# Shaping a nanobody against a plant PH domain

The binder covers a patch of helix, strand and loop on a PH domain-containing protein from rosids. The patch brings together residues near the target's N terminus, a short stretch of strand and the face of a helix near its C terminus. The binder is a nanobody, with three binding loops (CDR1 to CDR3) on a supporting framework, and its residues are numbered sequentially rather than by an antibody scheme.

Target sequence: MSMSNALDFVSKGGELLKRTRKGALHWKQVSFNVNSNFQVVAKLKSKHVAGTFTKKKKCVVTGVHHDIPVWNGREKEDGGEKAYFGIITTDRVVEFECQSKGDMQMWTEGIQQMLNYCSNMI

Starting nanobody: QVQLVESGGGLVQPGGSLRLSCVASGFTSDYYSMNWFRQAPGKEREFVAGVLALLGNTYYADSVKGRFTVSRDDAKNTVYLQMNSLKPEDTGVYYCKRGELRLNFVLWGQGTQVTVSS

In silico complex, binder last:
């Protein structure tokens, strides 16, 4: 895992497990980019039962949290290396589960670099 | 030891073209942005165009879209601003600004004068 590629990693995106406000867990295809107004925008796509991504959601990201504790009911005895991060949006913090701390660090570092770029513009 | 040096400014007639260069030296990180700003007399610096390195995204102020193009030559550690269809309103000192994204700090070049007048 190389932190030198974190911008490309989050721009290409990948699947993340998202927790809803009601506690339901949904897989999302998630990517991040900087728009023409110098905002970091998350793009989330739901995976449909037919295997196509049909619904897109975009939100403006103003920060990232990498100190999210393990979600209740996700404490695994098998020594799981899962790690969690959150994105701060205008509405709420959106939390994600990653398969490893290394993956979480790639996500959070890439998002933070985009946030740093945007803050340097305004 | 670290430096940004702009060049390529000059006097040009309306409708003309110029290419500005910003040469970076002494930097060790590939995680950077390079942005062009300009400042006319009596006005604040304004964003013109820029690039987010490695990702390759480019950005332009509305006033220059379609006329200006930013590009990179990584082998020369140089970012260019191609300015076409120049207008008197484009007159000013053009600065390059490099953002170091991991450490979140910026550095400005010294500026190069662009004058568009008949």
């Amino acid at each position: 895992m190389s932190m030198s590629n974190a911008l490309d990693f989050v721009s290409k995106g990948g699947e993340l497990l998202k927790r809803t406000r009601k506690g339901a867990l949904h897989w999302k295809q998630v990517s991040f980019n900087v728009n023409s107004n110098f905002q970091v925008v998350a793009k989330l796509k739901s995976k449909h039962v037919a295997g196509t991504f049909t619904k897109k959601k975009k939100c403006v990201v103003t920060g990232v949290h990498h100190d999210i504790p393990v979600w209740n009911g996700r404490e695994k005895e098998d020594g799981g290396e899962k790690a969690y991060f959150g994105i701060i949006t205008t509405d709420r913090v959106v939390e994600f589960e990653c398969q490893s701390k290394g993956d979480m660090q790639m996500w959070t570092e890439g998002i933070q670099q985009m946030l740093n770029y945007c803050s340097n513009m305004i | 030891q670290v430096q940004l040096v702009e060049s390529g400014g000059g006097l040009v007639q309306p409708g003309g073209s110029l290419r500005l260069s910003c040469v970076a030296s002494g930097f060790t990180s590939d995680y950077y942005s390079m942005n062009w700003f300009r400042q006319a007399p009596g006005k604040e610096r304004e964003f013109v165009a820029g690039v987010l390195a490695l990702l390759g995204n480019t950005y332009y102020a509305d006033s220059v879209k379609g006329r200006f193009t930013v590009s990179r030559d990584d082998a020369k550690n140089t970012v260019y601003l191609q300015m076409n269809s120049l207008k008197p309103e484009d007159t000013g000192v053009y600065y390059c600004k490099r953002g170091e994204l991991r450490l979140n700090f910026v550095l400005w070049g010294q500026g190069t004068q662009v004058t568009v007048s008949s």

Every structure and every change in binding here comes from prediction, not from measurement. Each step edits the baseline, the best design so far, and is compared with it.

## CDR3 and CDR2

Step 1. Is L101Q, in CDR3, a predicted improvement over the baseline?

Result: No, it is a large step backward. The binder's L101 rests against target Q113 and Y117, while its backbone hydrogen-bonds to target N116. With glutamine, no reliable bound structure emerges. A polar amide is probably a poor substitute for leucine beside that aromatic ring.

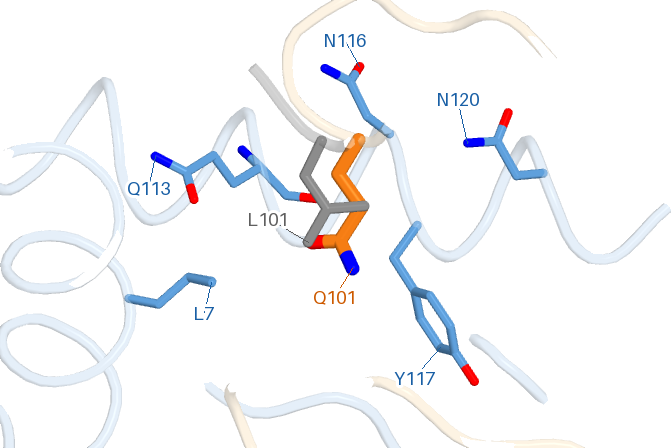
L101Q near target Q113, N116 and Y117, with the old side chain gray, the new one orange and target residues blue. The close-ups each come from a single predicted structure, whose polar contacts are dashed; the text counts only contacts that most of the models share.

Step 2. Where is A53S, in CDR2, predicted to land relative to the baseline?

Result: Far below it. The alanine only grazes target L7, yet adding a hydroxyl leaves the binding pose uncertain. So faint a contact does not explain the loss.

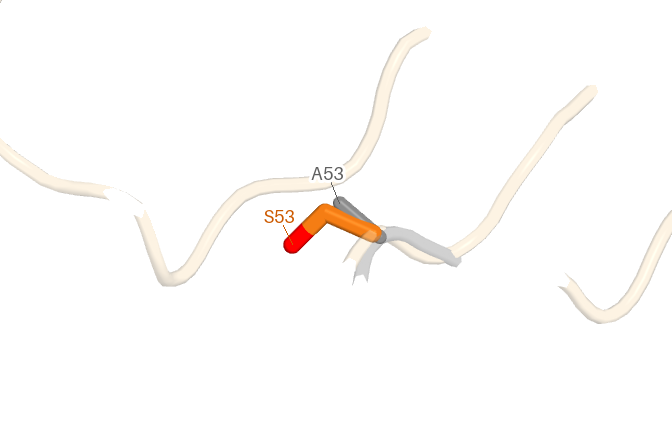
The A53S edit, with no target residue close enough to be drawn.

Step 3. Does K97Q, in CDR3, leave predicted affinity intact?

Result: Yes, it is about the same. The lysine hydrogen-bonds to the backbone of target N120, whereas glutamine just brushes N120 and M121. Binder Y31 also loses its contact with target N5. The lysine's bond appears dispensable, but with nothing gained the baseline keeps K97.

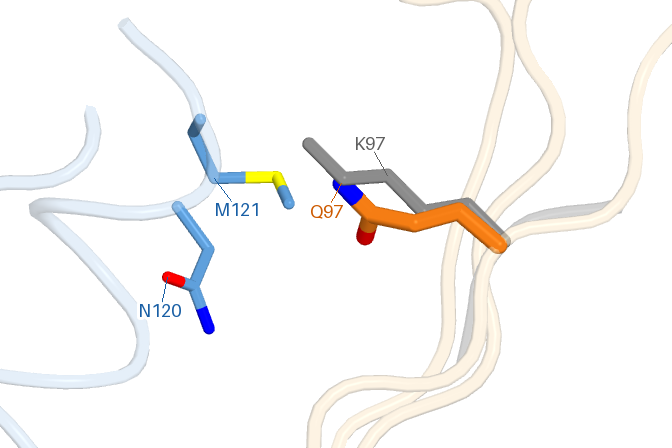
K97Q beside target N120 and M121.

## The target's strand and the neighboring Y117

Step 4. Does N57D, in CDR2, improve on the baseline's predicted binding?

Result: No, it is much worse. Binder N57 hydrogen-bonds to target N33, and the aspartate variant finds no dependable pose. Aspartate has nearly the same shape, but it adds a charge and cannot donate a hydrogen bond. Either could matter.

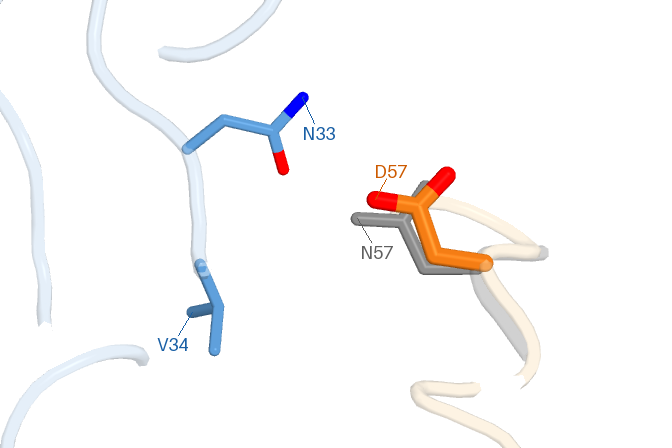
N57D laid onto the earlier design's pose, near target N33 and V34.

Step 5. Where does the prediction place S33T, in CDR1?

Result: Far below the baseline. Binder S33 lies against target Y117, and with threonine the complex can no longer be placed with confidence. Threonine adds only a methyl group, which suggests there is very little room here.

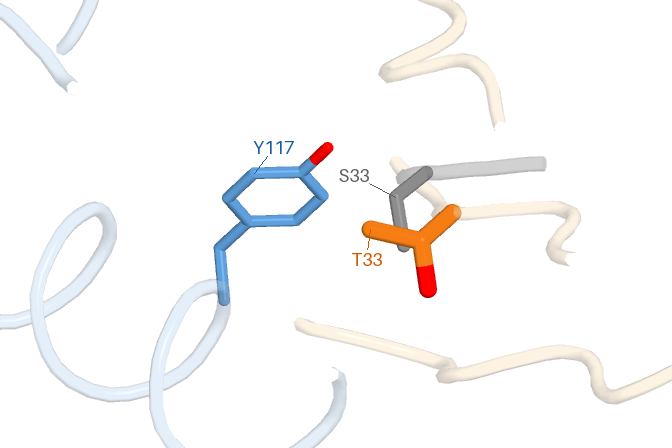
S33T next to target Y117.

Step 6. Does predicted affinity survive Y59V, in CDR2?

Result: No, it drops sharply. Binder Y59 hydrogen-bonds to the backbone of target V34 and lies across V34, N35, S36, F38 and Y117, linking strand to helix. The valine variant has no convincing pose, plausibly because a short side chain without a hydroxyl can neither span that surface nor make the bond.

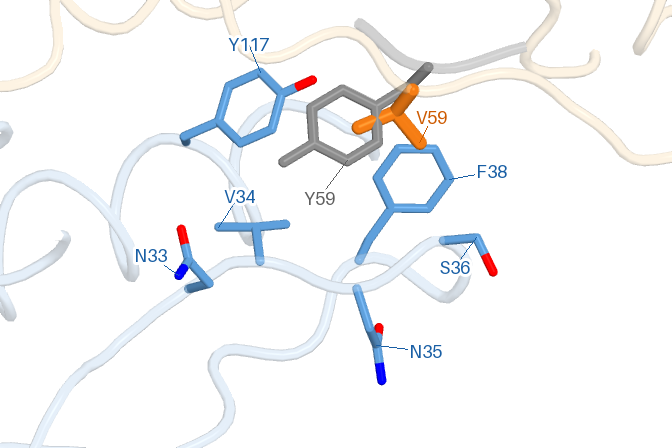
Y59V among target V34, N35, S36, F38 and Y117.

## Across the three binding loops

Step 7. Is Y31R, in CDR1, expected to improve binding?

Result: No, it is a step backward. The tyrosine hydrogen-bonds to the backbone of target S4, N5 and A6 and leans on S4, N5 and Q113. Arginine leaves the pose unresolved. A long, charged side chain may sit badly on this uncharged patch.

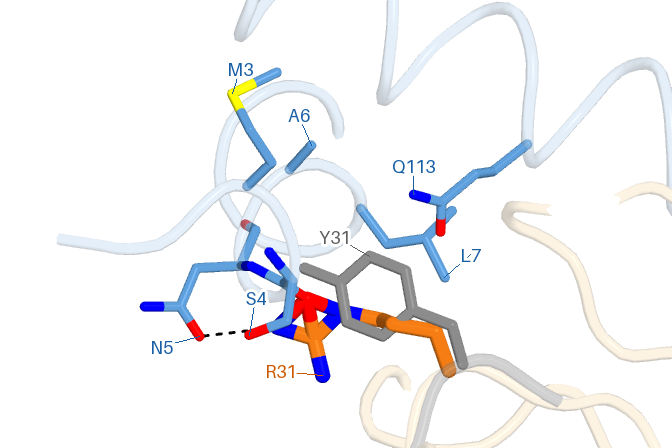
Y31R near target S4, N5, A6 and Q113.

Step 8. Where does N57H, in CDR2, land in predicted binding?

Result: Below the baseline. Histidine can form hydrogen bonds, but no trustworthy pose shows it taking over the asparagine's bond to target N33. Together with step 4, this suggests that the site needs both the size and the chemistry of a small neutral amide.

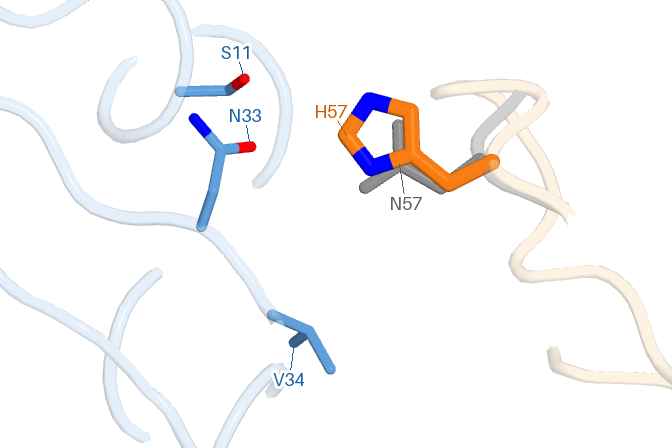
N57H near target S11, N33 and V34.

Step 9. Do L55I in CDR2 and L101M in CDR3 together leave predicted affinity intact?

Result: No, it falls a long way. Binder L55 touches target S11, and L101 lies against target Q113 and Y117. Both replacements are hydrophobic, yet the variant has no settled pose. Side-chain shape may matter, though the loss cannot be assigned to either edit.

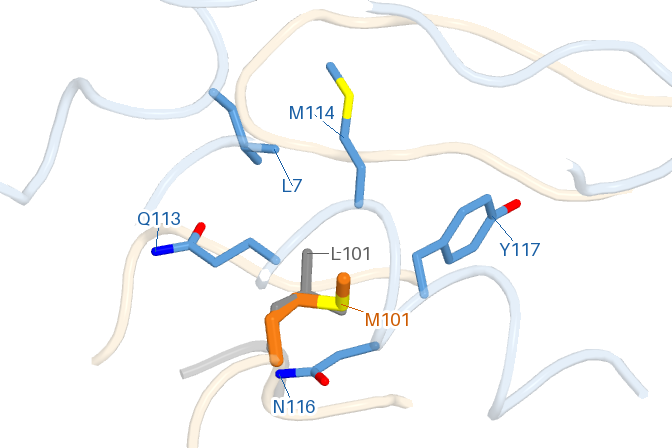
L101M laid onto the earlier design's pose, near target Q113, N116 and Y117.

Step 10. Is the pairing of N57T in CDR2 and G99Q in CDR3 a predicted improvement?

Result: No, it is worse. The edits replace the amide that bonds to target N33 and add a polar side chain where glycine hardly reaches target N120. The resulting pose is uncertain. Earlier edits make binder position 57 a suspect, but neither change is tested alone.

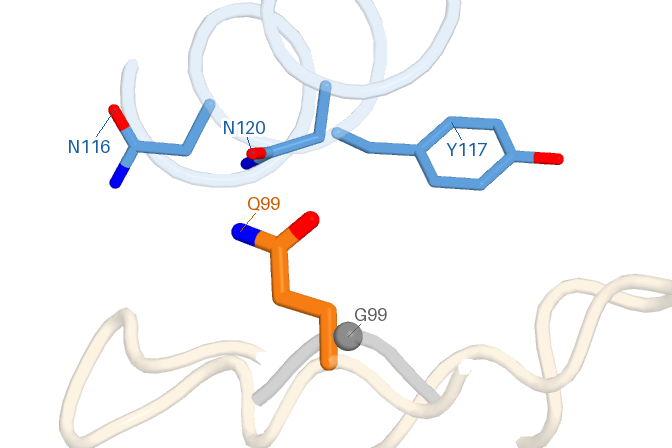
G99Q near target N116, Y117 and N120.

## The C-terminal helix and the N-terminal patch

Step 11. Where is G99I, in CDR3, predicted to land?

Result: Far above the baseline. Where glycine only skims target N120, isoleucine nestles against Y117, N120 and M121. Binder L55 also gains a contact with target D8. The branched hydrocarbon probably fills an empty space and shields the target's tyrosine and methionine from water. G99I joins the baseline.

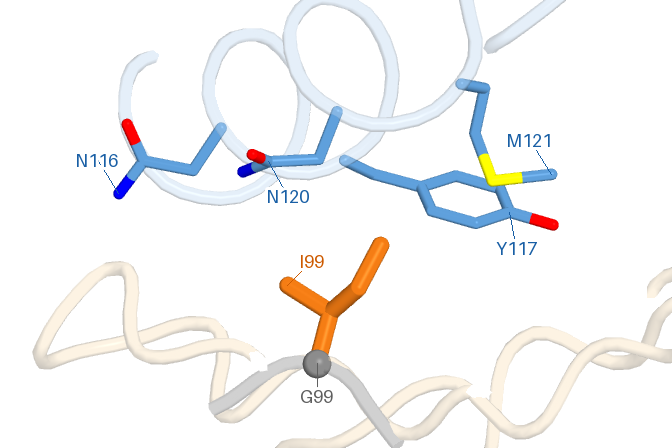
G99I beside target Y117, N120 and M121.

Step 12. Does Y31T, in CDR1, leave predicted affinity unchanged?

Result: No, it increases. In this baseline the tyrosine hydrogen-bonds to the backbone of target S4 and contacts S4 and Q113, both of which threonine only brushes. Meanwhile, binder L54 comes to rest on target L7. A compact residue may let the neighboring loop settle closer, as the long arginine of step 7 might not. Y31T is carried forward.

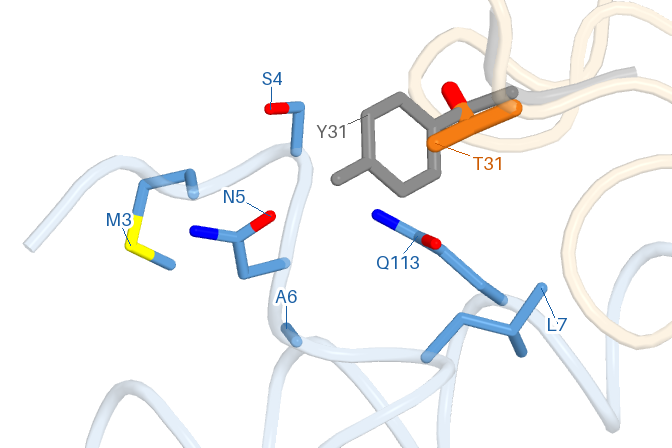
Y31T near target S4, N5, L7 and Q113.

Step 13. Are A53V and L54G, both in CDR2, together a predicted improvement?

Result: Yes, an improvement. Binder A53 has no consistent contact in this baseline, and valine lightly touches target L7. Position 54 trades leucine's contact with L7 for a backbone hydrogen bond to target N5. Binder T31 now meets target N5 and L7 and hydrogen-bonds to Q113, although L55 loses target D8. Glycine's flexibility may help the loop reseat, but neither edit can take sole credit. Both enter the baseline.

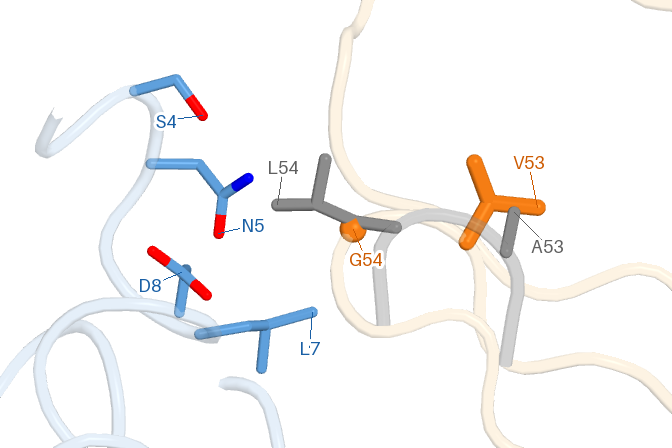
L54G and A53V near target S4, N5, L7 and D8.

Step 14. Where does I99A, in CDR3, fall in predicted binding?

Result: Far below the baseline. Alanine keeps the contact with target N120 but cannot reach Y117 or M121. Binder F37 also loses target M121, and L55 loses target S11. New contacts from binder D30 to target S4 and binder L101 to target N116 do not compensate. This supports the inference that position 99 needs hydrophobic bulk.

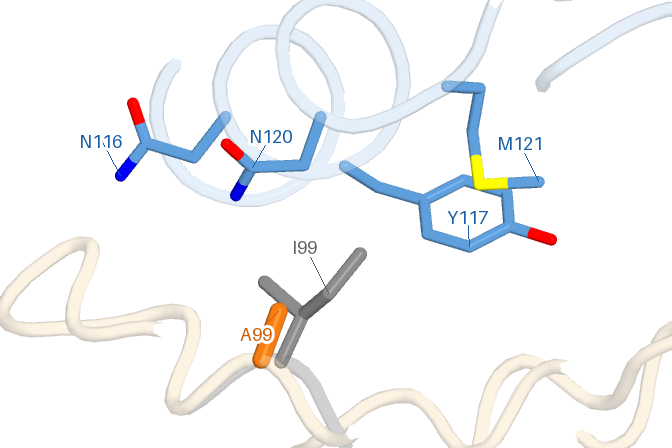
I99A beside target Y117, N120 and M121.

## Target E109, L7 and Y117

Step 15. Does R102H, in CDR3, preserve predicted affinity?

Result: Yes, it is on par. Arginine forms a salt bridge with target E109, while histidine lies against the same glutamate and hydrogen-bonds to it. A polar partner seems to serve as well as a fully charged one. R102 stays.

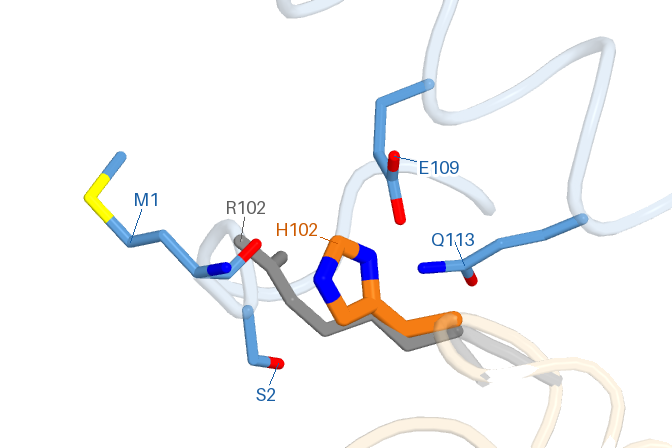
R102H near target E109 and Q113.

Step 16. Is L55R, in CDR2, predicted to improve on the baseline?

Result: No, it is a step backward. Leucine sits against target L7 and S11. Arginine keeps S11 and forms a salt bridge with target D8, but gives up L7. Binder T31 loses target N5, binder Y59 loses target S36, and binder N57 no longer bonds to target N33. The charge pair apparently does not repay this wider loosening.

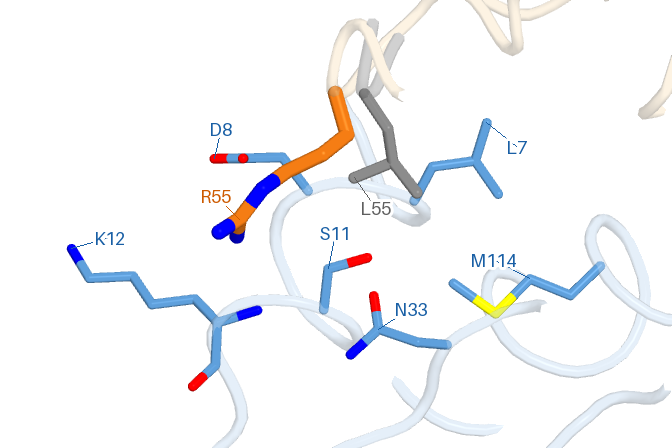
L55R near target L7, D8 and S11.

Step 17. Where does the prediction put L52I, in CDR2?

Result: On par with the baseline. Leucine touches target L7 and Y117, and isoleucine retains Y117 but not L7. Contacts from binder T31 to target N5 and binder L55 to target S11 also lapse. Keeping a hydrophobic group against the ring may be enough. L52 remains.

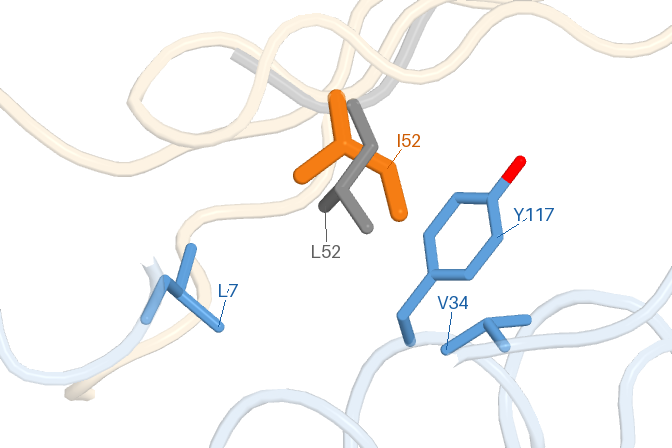
L52I near target L7, V34 and Y117.

Step 18. Does S33F, in CDR1, leave predicted affinity intact?

Result: No, it drops steeply. The serine sits against target Y117, and swapping in a ring leaves no credible pose. As with threonine in step 5, crowding is the likely cause.

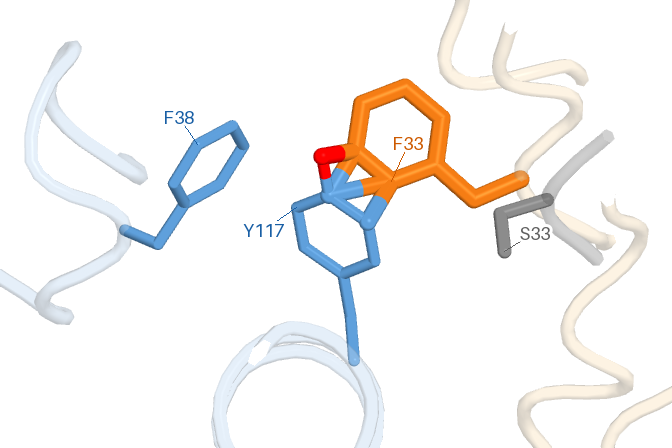
S33F near target F38 and Y117.

## The whole interface

The best design is the baseline from step 13, carrying Y31T, A53V, L54G and G99I. It is predicted to bind far better than the starting nanobody, with a confidently modelled interface.

Final nanobody: QVQLVESGGGLVQPGGSLRLSCVASGFTSDTYSMNWFRQAPGKEREFVAGVLVGLGNTYYADSVKGRFTVSRDDAKNTVYLQMNSLKPEDTGVYYCKRIELRLNFVLWGQGTQVTVSS

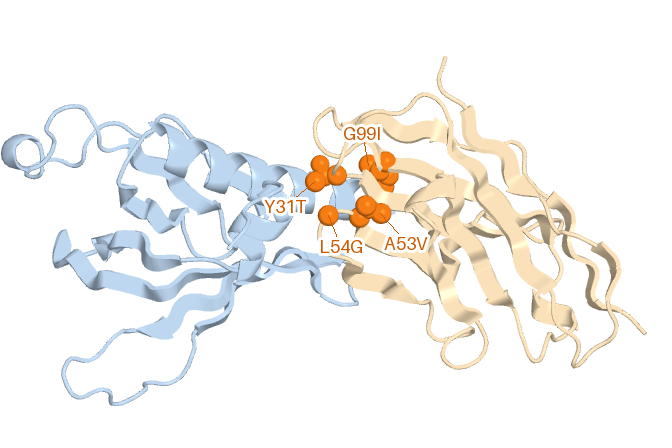
The final complex, with the target pale blue, the binder pale orange and side chains that differ from the start as orange spheres.

The predictions favor a close, largely hydrophobic fit around target Y117 and M121. On the binder, that means isoleucine's bulk at 99, leucine at 101, leucine or isoleucine at 52 and a small serine at 33. Binder N35, F37 and F47 complete this region in the model but are never varied.

Along the target's strand, the predictions favor the binder's broad, hydrogen-bonding Y59 and neutral N57. At the N-terminal patch, they favor a compact T31, V53 paired with G54, and leucine at 55. Binder positions 97 and 102 tolerate the polar alternatives tried.

The changes to avoid, by these predictions, are enlarging binder position 33, shrinking 59 or 99, replacing N57, placing serine at 53 or glutamine at 101, and introducing arginine at 31 or 55.